# Reading a nanobody interface on a DUF2187 protein

The target is a DUF2187 domain-containing protein from Limosilactobacillus, possibly just one domain of it. Its site combines strand residues, including isoleucine, valine, glutamate and glutamine, with neighbouring loops.

Target sequence: MADFEIGDIVKGKKFGPLEHEFSGVVEKVYTNSIMVSIQDFDPSDKSGVNELNGRAVIRQKEAKMVKAVPREEKKDDEETAEDAKSSKKS

Starting nanobody: QVQLVETGGGLVQPGGSLRLSCTASGFTFSTRAMTWYRQAPGKQRELVAVILPRESLTNYTDSVRGRFTISRDNTKNMVYLQMNSLKPEDTAVYYCNVVLGNSWGQGTQVTVSS

Computed backbone of the complex, before any changes:
């Protein structure tokens, strides 16, 4: 499950007045959604982006992480366990 | 054509400070989120800080949080990085960019050495 933070780059699907996928930066995180400052979008969606005032509130489960602001991984055990699982333990 | 010019790097002792500047052109600066990245020799370029276009919202990689401050001046199309309490691990070439940008400036070298 992705933990979103301010500054993470995400993609959103077709949303509201936008007919195409867009990319943006997380501006605020809510319990089940994120507010995304729209940064890259299909030119045909320009008026839709203006209607949205450059921001989209999309559901977290419908957002795709593109690049996260690097943050310290909690618990080396979690990272180590995932590496062990992917590196042939079983 | 996006153009980015980084300045302000130099040689500094551990514990010292530097202020980097980035002049941006070729796009509408006031609506874009901006980033600082750094790249040490033999390593991948890593994100250091991001600043959103509204409400001065920022975030930082954990290794610089509390020591570095990103800021912007939309009237001058500039982004800044104030770097305090510098450590040898901060030695790198520093680059600014627009988020998702694929055009890079030459960067500015920061060297932290005793």
């Amino acid at each position: 499950m992705a933990d979103f933070e301010i500054g993470d780059i995400v993609k959103g699907k077709k949303f509201g007045p936008l007919e195409h996928e867009f990319s943006g930066v997380v501006e605020k995180v809510y319990t089940n959604s994120i507010m995304v400052s729209i940064q890259d979008f299909d030119p045909s969606d320009k008026s839709g982006v203006n209607e949205l005032n450059g921001r989209a509130v999309i559901r977290q489960k419908e957002a795709k992480m593109v690049k996260a602001v690097p943050r310290e991984e909690k618990k080396d055990d979690e990272e180590t366990a995932e590496d062990a699982k992917s590196s042939k333990k079983s | 054509q996006v153009q980015l010019v980084e300045t302000g790097g130099g040689l500094v002792q551990p514990g010292g400070s530097l202020r980097l500047s980035c002049t941006a052109s070729g796009f509408t600066f006031s609506t874009r989120a901006m980033t600082w990245y750094r790249q040490a020799p033999g390593k991948q370029r890593e994100l250091v800080a991001v600043i959103l276009p509204r409400e001065s919202l920022t975030n930082y990689t954990d290794s610089v949080r509390g020591r570095f401050t990103i800021s912007r001046d939309n009237t001058k199309n500039m982004v800044y990085l104030q770097m305090n309490s510098l450590k040898p691990e901060d030695t790198a070439v520093y680059y600014c960019n627009v988020v998702l940008g694929n055009s890079w400036g030459q960067g500015t070298q920061v060297t932290v050495s005793s």

Every structure and binding effect described here is a computational prediction, not a measurement. Residues are numbered sequentially along each chain, without an antibody numbering scheme. Each mutant changes the nanobody and is compared with the baseline, the best design so far. The baseline stays the same unless stated.

## The binding loops and the target's strands

Q: Leu52, in the nanobody's CDR2 loop, rests against target Val25 and Glu27. Would you expect asparagine in its place to help engagement?

A: No, it should hinder engagement greatly. No reliable pose emerges, probably because a polar amide covers the valine poorly.

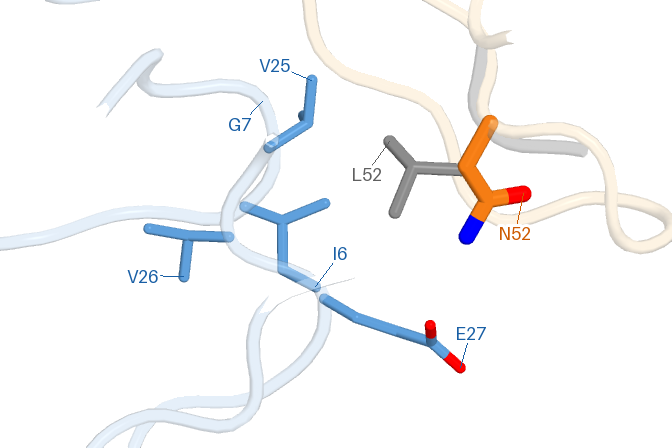
Asparagine in place of Leu52, overlaid on the baseline pose near target Val25 and Glu27, with the old side chain gray, the new one orange and the target blue. Only one of the repeated predictions is pictured each time, with dashes for its possible hydrogen bonds; some don't hold up in repeat predictions, and the text doesn't count them.

Q: Leu57, also in CDR2, shares target Glu27 with Leu52. Which way does affinity shift with arginine in place of Leu52 and aspartate in place of Leu57?

A: Downward; predicted affinity drops sharply, and the pose is uncertain. Arginine may disrupt hydrophobic packing and aspartate may repel Glu27, but their effects cannot be separated.

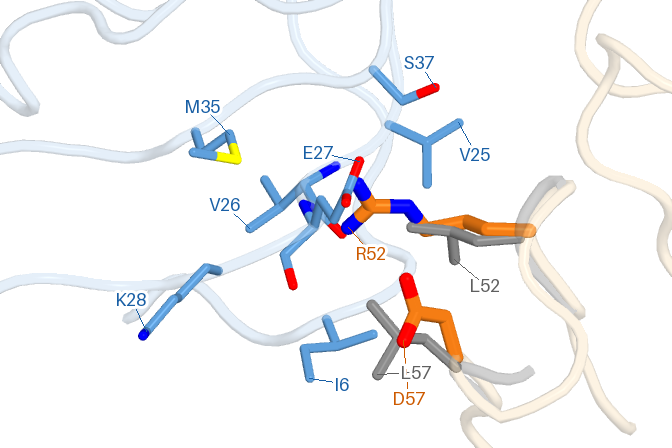
Arg52 and Asp57 overlaid on the baseline pose near target Val25 and Glu27.

Q: Leu57 touches target Glu27, and CDR3's Leu100 touches target Ile9. With lysine in place of Leu57 and phenylalanine in place of Leu100, is the binder stronger, weaker or unchanged?

A: Stronger, as predicted, and both substitutions join the baseline. Lysine adds a salt bridge to Glu27, while the broad ring keeps Ile9 and reaches target Ser23, Gln39 and Asp40. Either or both could explain the gain.

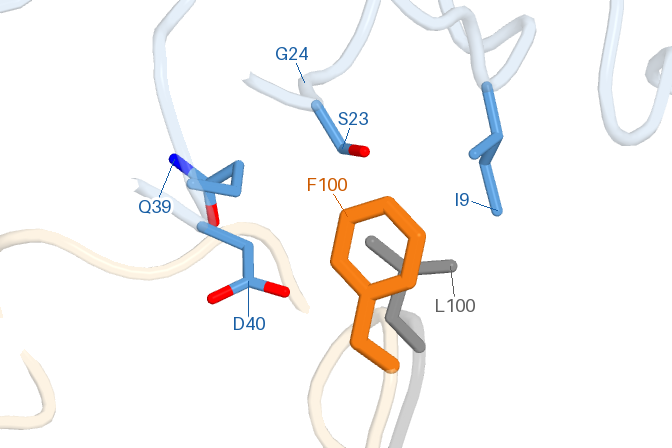
Phenylalanine in place of Leu100, beside target Ile9, Ser23, Gln39 and Asp40.

Q: CDR1's Ala33 touches target Val25 and makes a backbone hydrogen bond to target Gln39. CDR2's Arg54 lies against target Asn53 and Arg55, bonding to the former's backbone. Would leucine in place of Ala33 and glutamine in place of Arg54 help?

A: No, they should hinder engagement severely. The mutant has no dependable pose. Crowding by leucine or loss of arginine's contacts could be responsible.

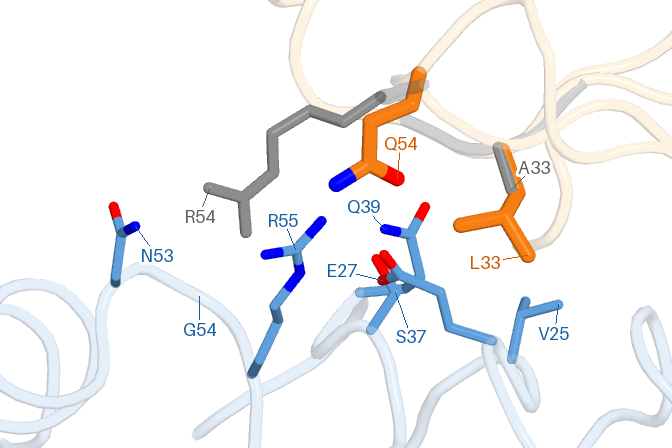
Leu33 and Gln54 overlaid on the baseline pose near target Val25, Gln39, Asn53 and Arg55.

## Along CDR2

Q: Thr58 only grazes target Ile6. Predict how alanine in its place shifts affinity.

A: Upward; predicted affinity rises, and Ala58 enters the baseline. Alanine grazes Ile6 too, so the contacts do not explain the gain.

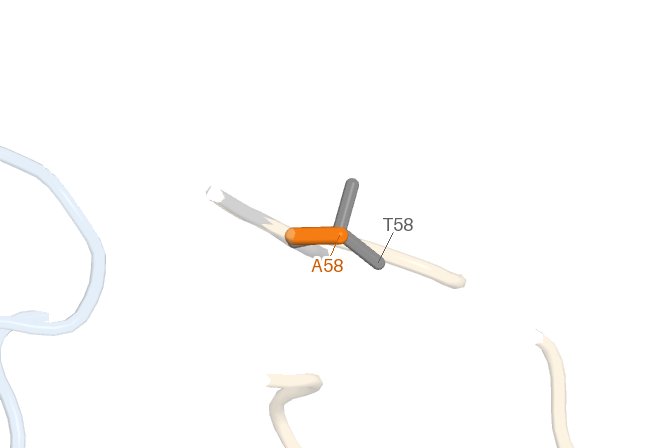
Alanine in place of Thr58, with no target residue close enough to draw.

Q: Leu52 covers target Val25 and Glu27, while Asn59 hydrogen-bonds to target Glu5 and the backbone of target Ile6. Do methionine in place of Leu52 and serine in place of Asn59 make the binder stronger, weaker or no different?

A: Much weaker in the prediction, with no trustworthy pose. Methionine may fit less snugly than branched leucine, and serine may be too short for both bonds; neither is tested alone.

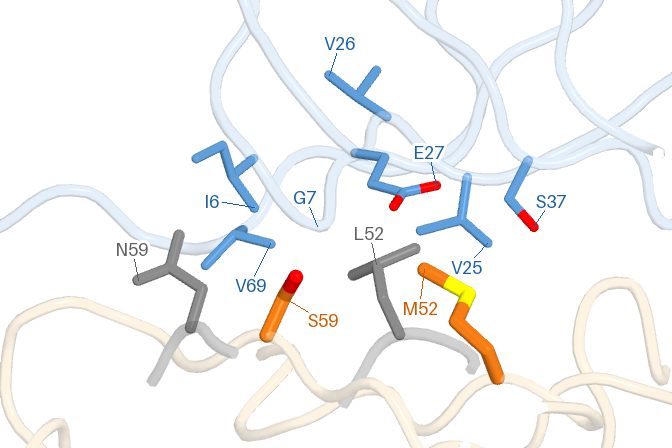
Met52 and Ser59 near target Ile6, Val25 and Glu27.

Q: Arg54 bonds to target Asn53's backbone and leans on the similarly charged target Arg55. Would glutamate in place of Arg54 help engagement?

A: No, it should hinder it greatly. Glutamate loses both contacts, forms no salt bridge with Arg55 and sits near target Glu27. It seems to trade one like-charge pairing for another while giving up arginine's reach.

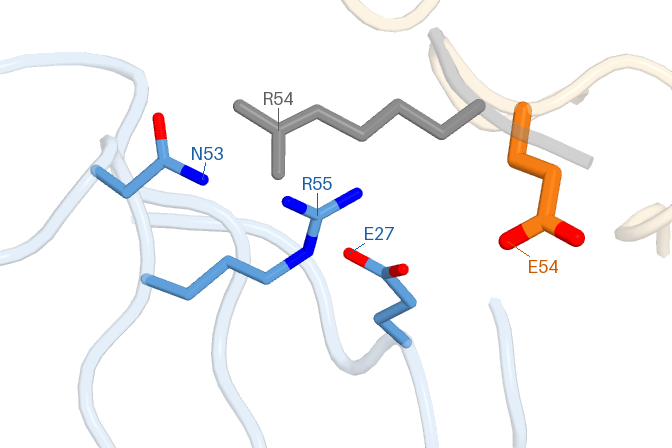
Glutamate in place of Arg54, with target Glu27, Asn53 and Arg55.

Q: Asn59 bonds to target Glu5 and Ile6, and also packs against Ile6. Where does affinity go with glycine in its place?

A: Downward; it likely falls steeply. Glycine merely brushes target Ile6 and Gly7. New packing appears elsewhere, including binder Tyr37 against target Lys67, but apparently cannot replace the hydrogen bonds.

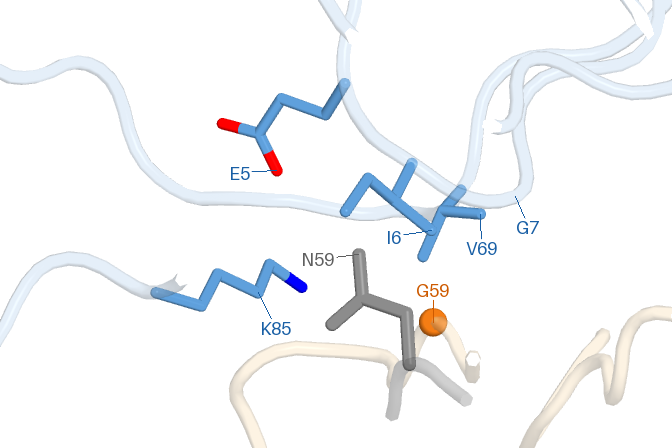
Glycine in place of Asn59, near target Glu5, Ile6 and Gly7.

Q: Lys57 packs against target Glu27 and forms a salt bridge with it. Sort asparagine in place of Lys57: stronger, weaker or no change?

A: A weaker binder is predicted. Asparagine hydrogen-bonds to Glu27, but the packing and salt bridge go, as does binder Arg54's bond to target Asn53. A short, neutral amide seems a poorer partner for the glutamate.

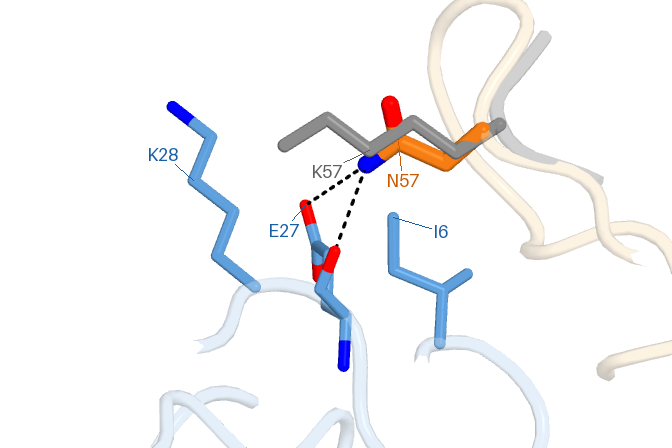
Asparagine in place of Lys57, near target Ile6, Glu27 and Lys28.

## Around the target's Val25 and Gln39

Q: CDR3's Val99 sits against target Ile9 and Val25. Would you expect proline in its place to help?

A: No, it should hinder engagement considerably. Proline keeps both contacts, and binder Thr61 gains a bond to target Pro70's backbone, but binder Phe100 loses target Gln39 and Asp40. Proline's constrained backbone may misdirect the neighbouring ring.

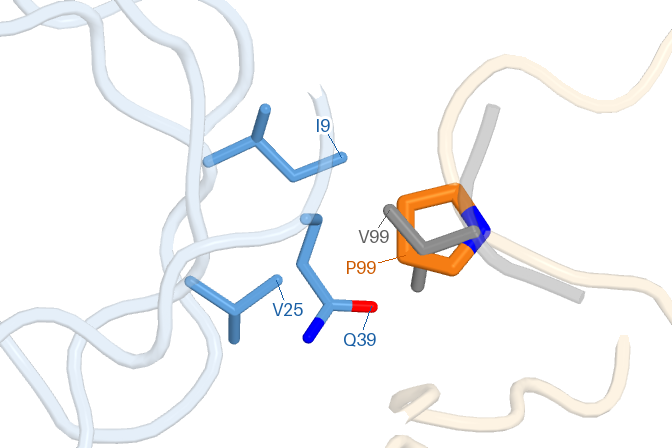
Proline in place of Val99, beside target Ile9, Val25 and Gln39.

Q: CDR2's Pro53 skims target Ser37 and Gln39, and Arg54 meets target Asn53 and Arg55. How does affinity move with serine in place of Pro53 and leucine in place of Arg54?

A: Downward; a large drop is predicted. Serine only skims Ser37. Leucine packs against target Glu27 and Arg55 but cannot bond to Asn53. That loss, a looser loop, or both may be the cause.

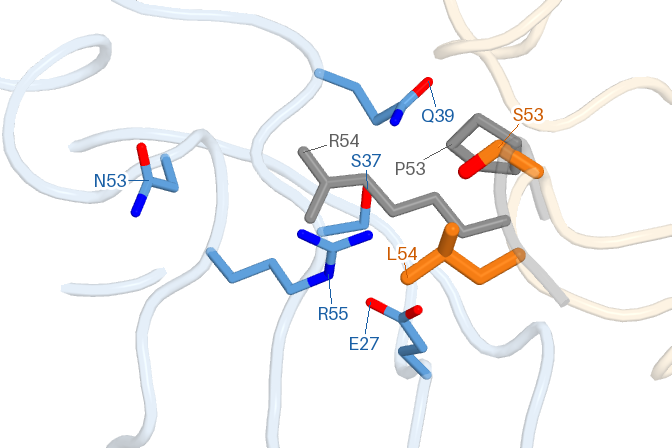
Ser53 and Leu54, with target Glu27, Ser37, Asn53 and Arg55.

Q: Pro53 has only light contact with target Ser37 and Gln39. Is the binder stronger, weaker or unchanged with threonine in its place?

A: Much weaker, by prediction. Threonine makes the same light contacts, yet binder Ala33 loses its packing against target Val25. Proline may matter by shaping the loop.

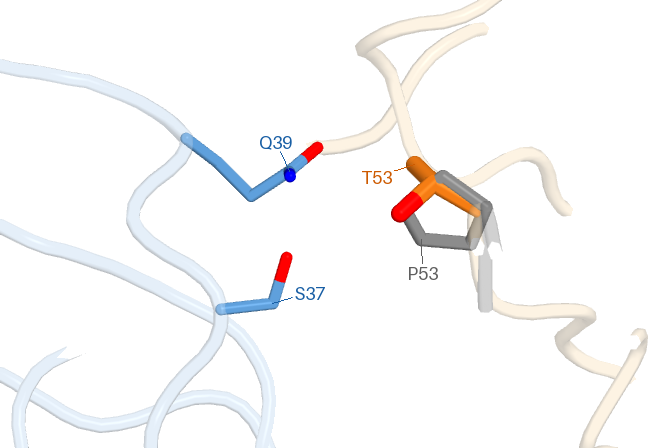
Threonine in place of Pro53, near target Ser37 and Gln39.

Q: Ala33 touches target Val25 and bonds through its backbone to target Gln39. Would valine in its place help engagement?

A: Yes, it should help, and Val33 joins the baseline. Valine keeps both interactions and adds packing against Gln39, which binder Val99 now touches too. The extra methyl groups probably fill a small gap.

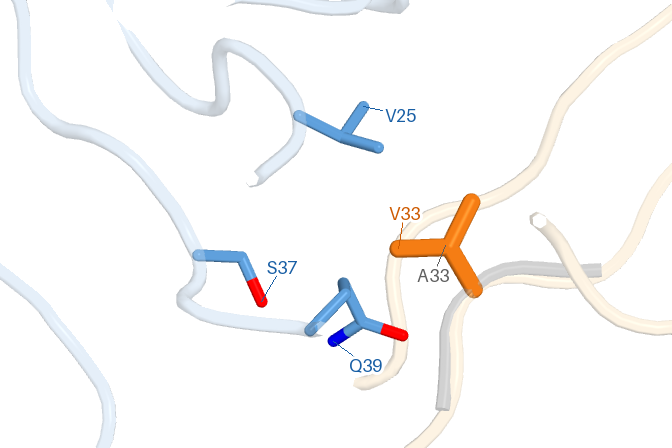
Valine in place of Ala33, beside target Val25, Ser37 and Gln39.

## The rim and centre of the site

Q: In this baseline, Lys57 lies against target Glu27. Predict the shift in affinity with tryptophan in its place.

A: Downward; affinity likely drops a long way. Tryptophan packs against target Ile6 instead, and binder Glu55 gains a salt bridge with target Arg55. Neither seems to make up for leaving Glu27.

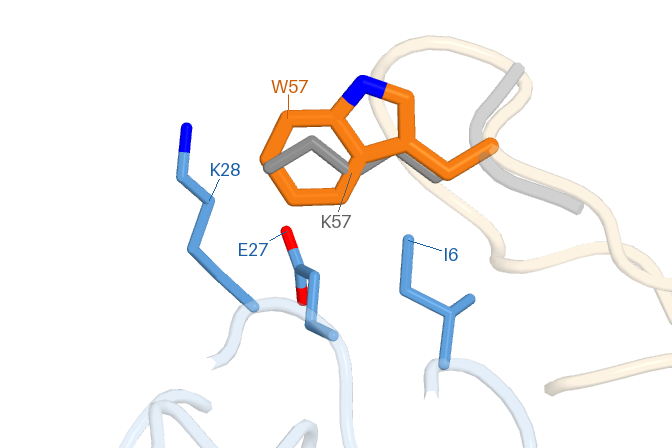
Tryptophan in place of Lys57, near target Ile6, Glu27 and Lys28.

Q: Val99 now contacts target Ile9, Val25 and Gln39. Does glycine in its place give a stronger binder, a weaker one or no change?

A: A far weaker one is predicted, with no settled pose. Glycine removes the hydrophobic side chain and may also loosen CDR3.

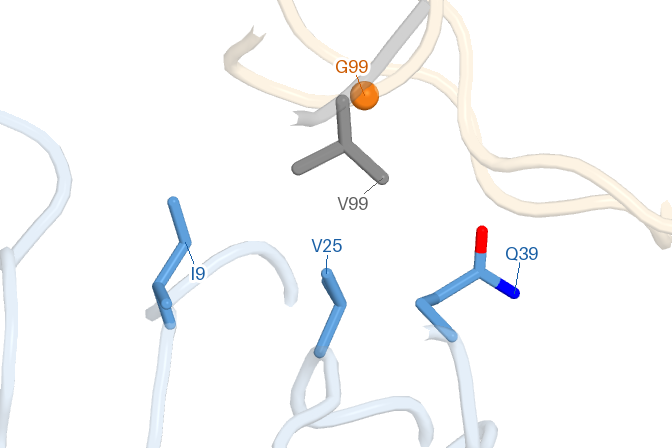
Glycine in place of Val99, overlaid on the baseline pose near target Ile9, Val25 and Gln39.

Q: Pro53 grazes target Ser37, and Asn59 bonds to target Glu5 and Ile6. Would threonine in place of Pro53 and arginine in place of Asn59 help?

A: No, they should hinder engagement badly, and the pose is unreliable. Thr53 already fares poorly alone, so arginine's own effect is unclear.

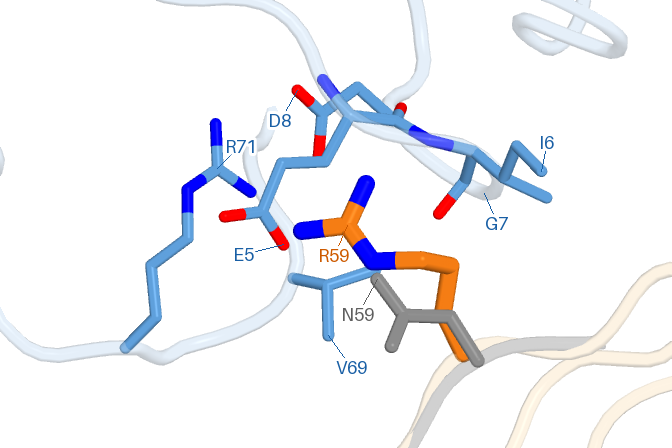
Arginine in place of Asn59, overlaid on the baseline pose near target Glu5, Ile6 and Asp8.

Q: Val33 nestles against target Val25 and Gln39, with a backbone bond to the latter. Which way does phenylalanine in its place move affinity?

A: Downward; predicted affinity falls sharply, and no convincing pose appears. The space probably fits valine but not a ring, consistent with the earlier mutant containing Leu33.

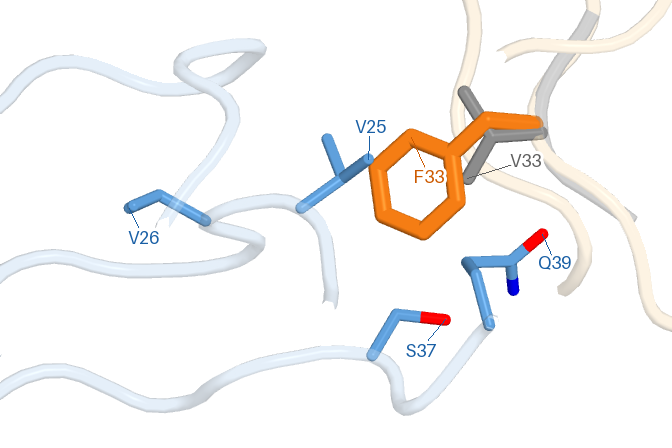
Phenylalanine in place of Val33, overlaid on the baseline pose near target Val25, Ser37 and Gln39.

## The whole interface

The best design carries Val33, Lys57, Ala58 and Phe100. It is predicted to bind far better than the starting nanobody, with a confidently modelled interface.

Final sequence: QVQLVETGGGLVQPGGSLRLSCTASGFTFSTRVMTWYRQAPGKQRELVAVILPRESKANYTDSVRGRFTISRDNTKNMVYLQMNSLKPEDTAVYYCNVVFGNSWGQGTQVTVSS

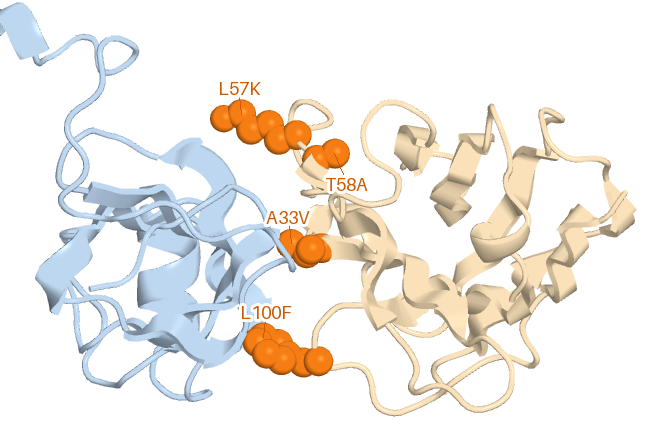
The final complex, with the target pale blue, the binder pale orange and the changed side chains as orange spheres.

The predictions favor a closely fitted hydrophobic centre on target Ile9, Val25 and Gln39: valine at binder positions 33 and 99, and leucine at 52. Phenylalanine at 100 extends this surface, though it is only tested together with Lys57. CDR1 also hydrogen-bonds to Gln39, while framework Leu47 and Asp62 meet the target's loop from Val69 to Glu72; those framework residues go untested.

Around that centre, the predictions favor specific polar partners: Lys57 for target Glu27, although its salt bridge is absent from the final model; Arg54 for target Asn53; and Asn59 for target Glu5 and Ile6. Pro53 and Ala58 are preferred despite scant contact.

They disfavor a bulky ring at binder position 33 or 57, asparagine at 52 or 57, glutamate at 54, threonine at 53, proline at 99, and glycine at 59 or 99.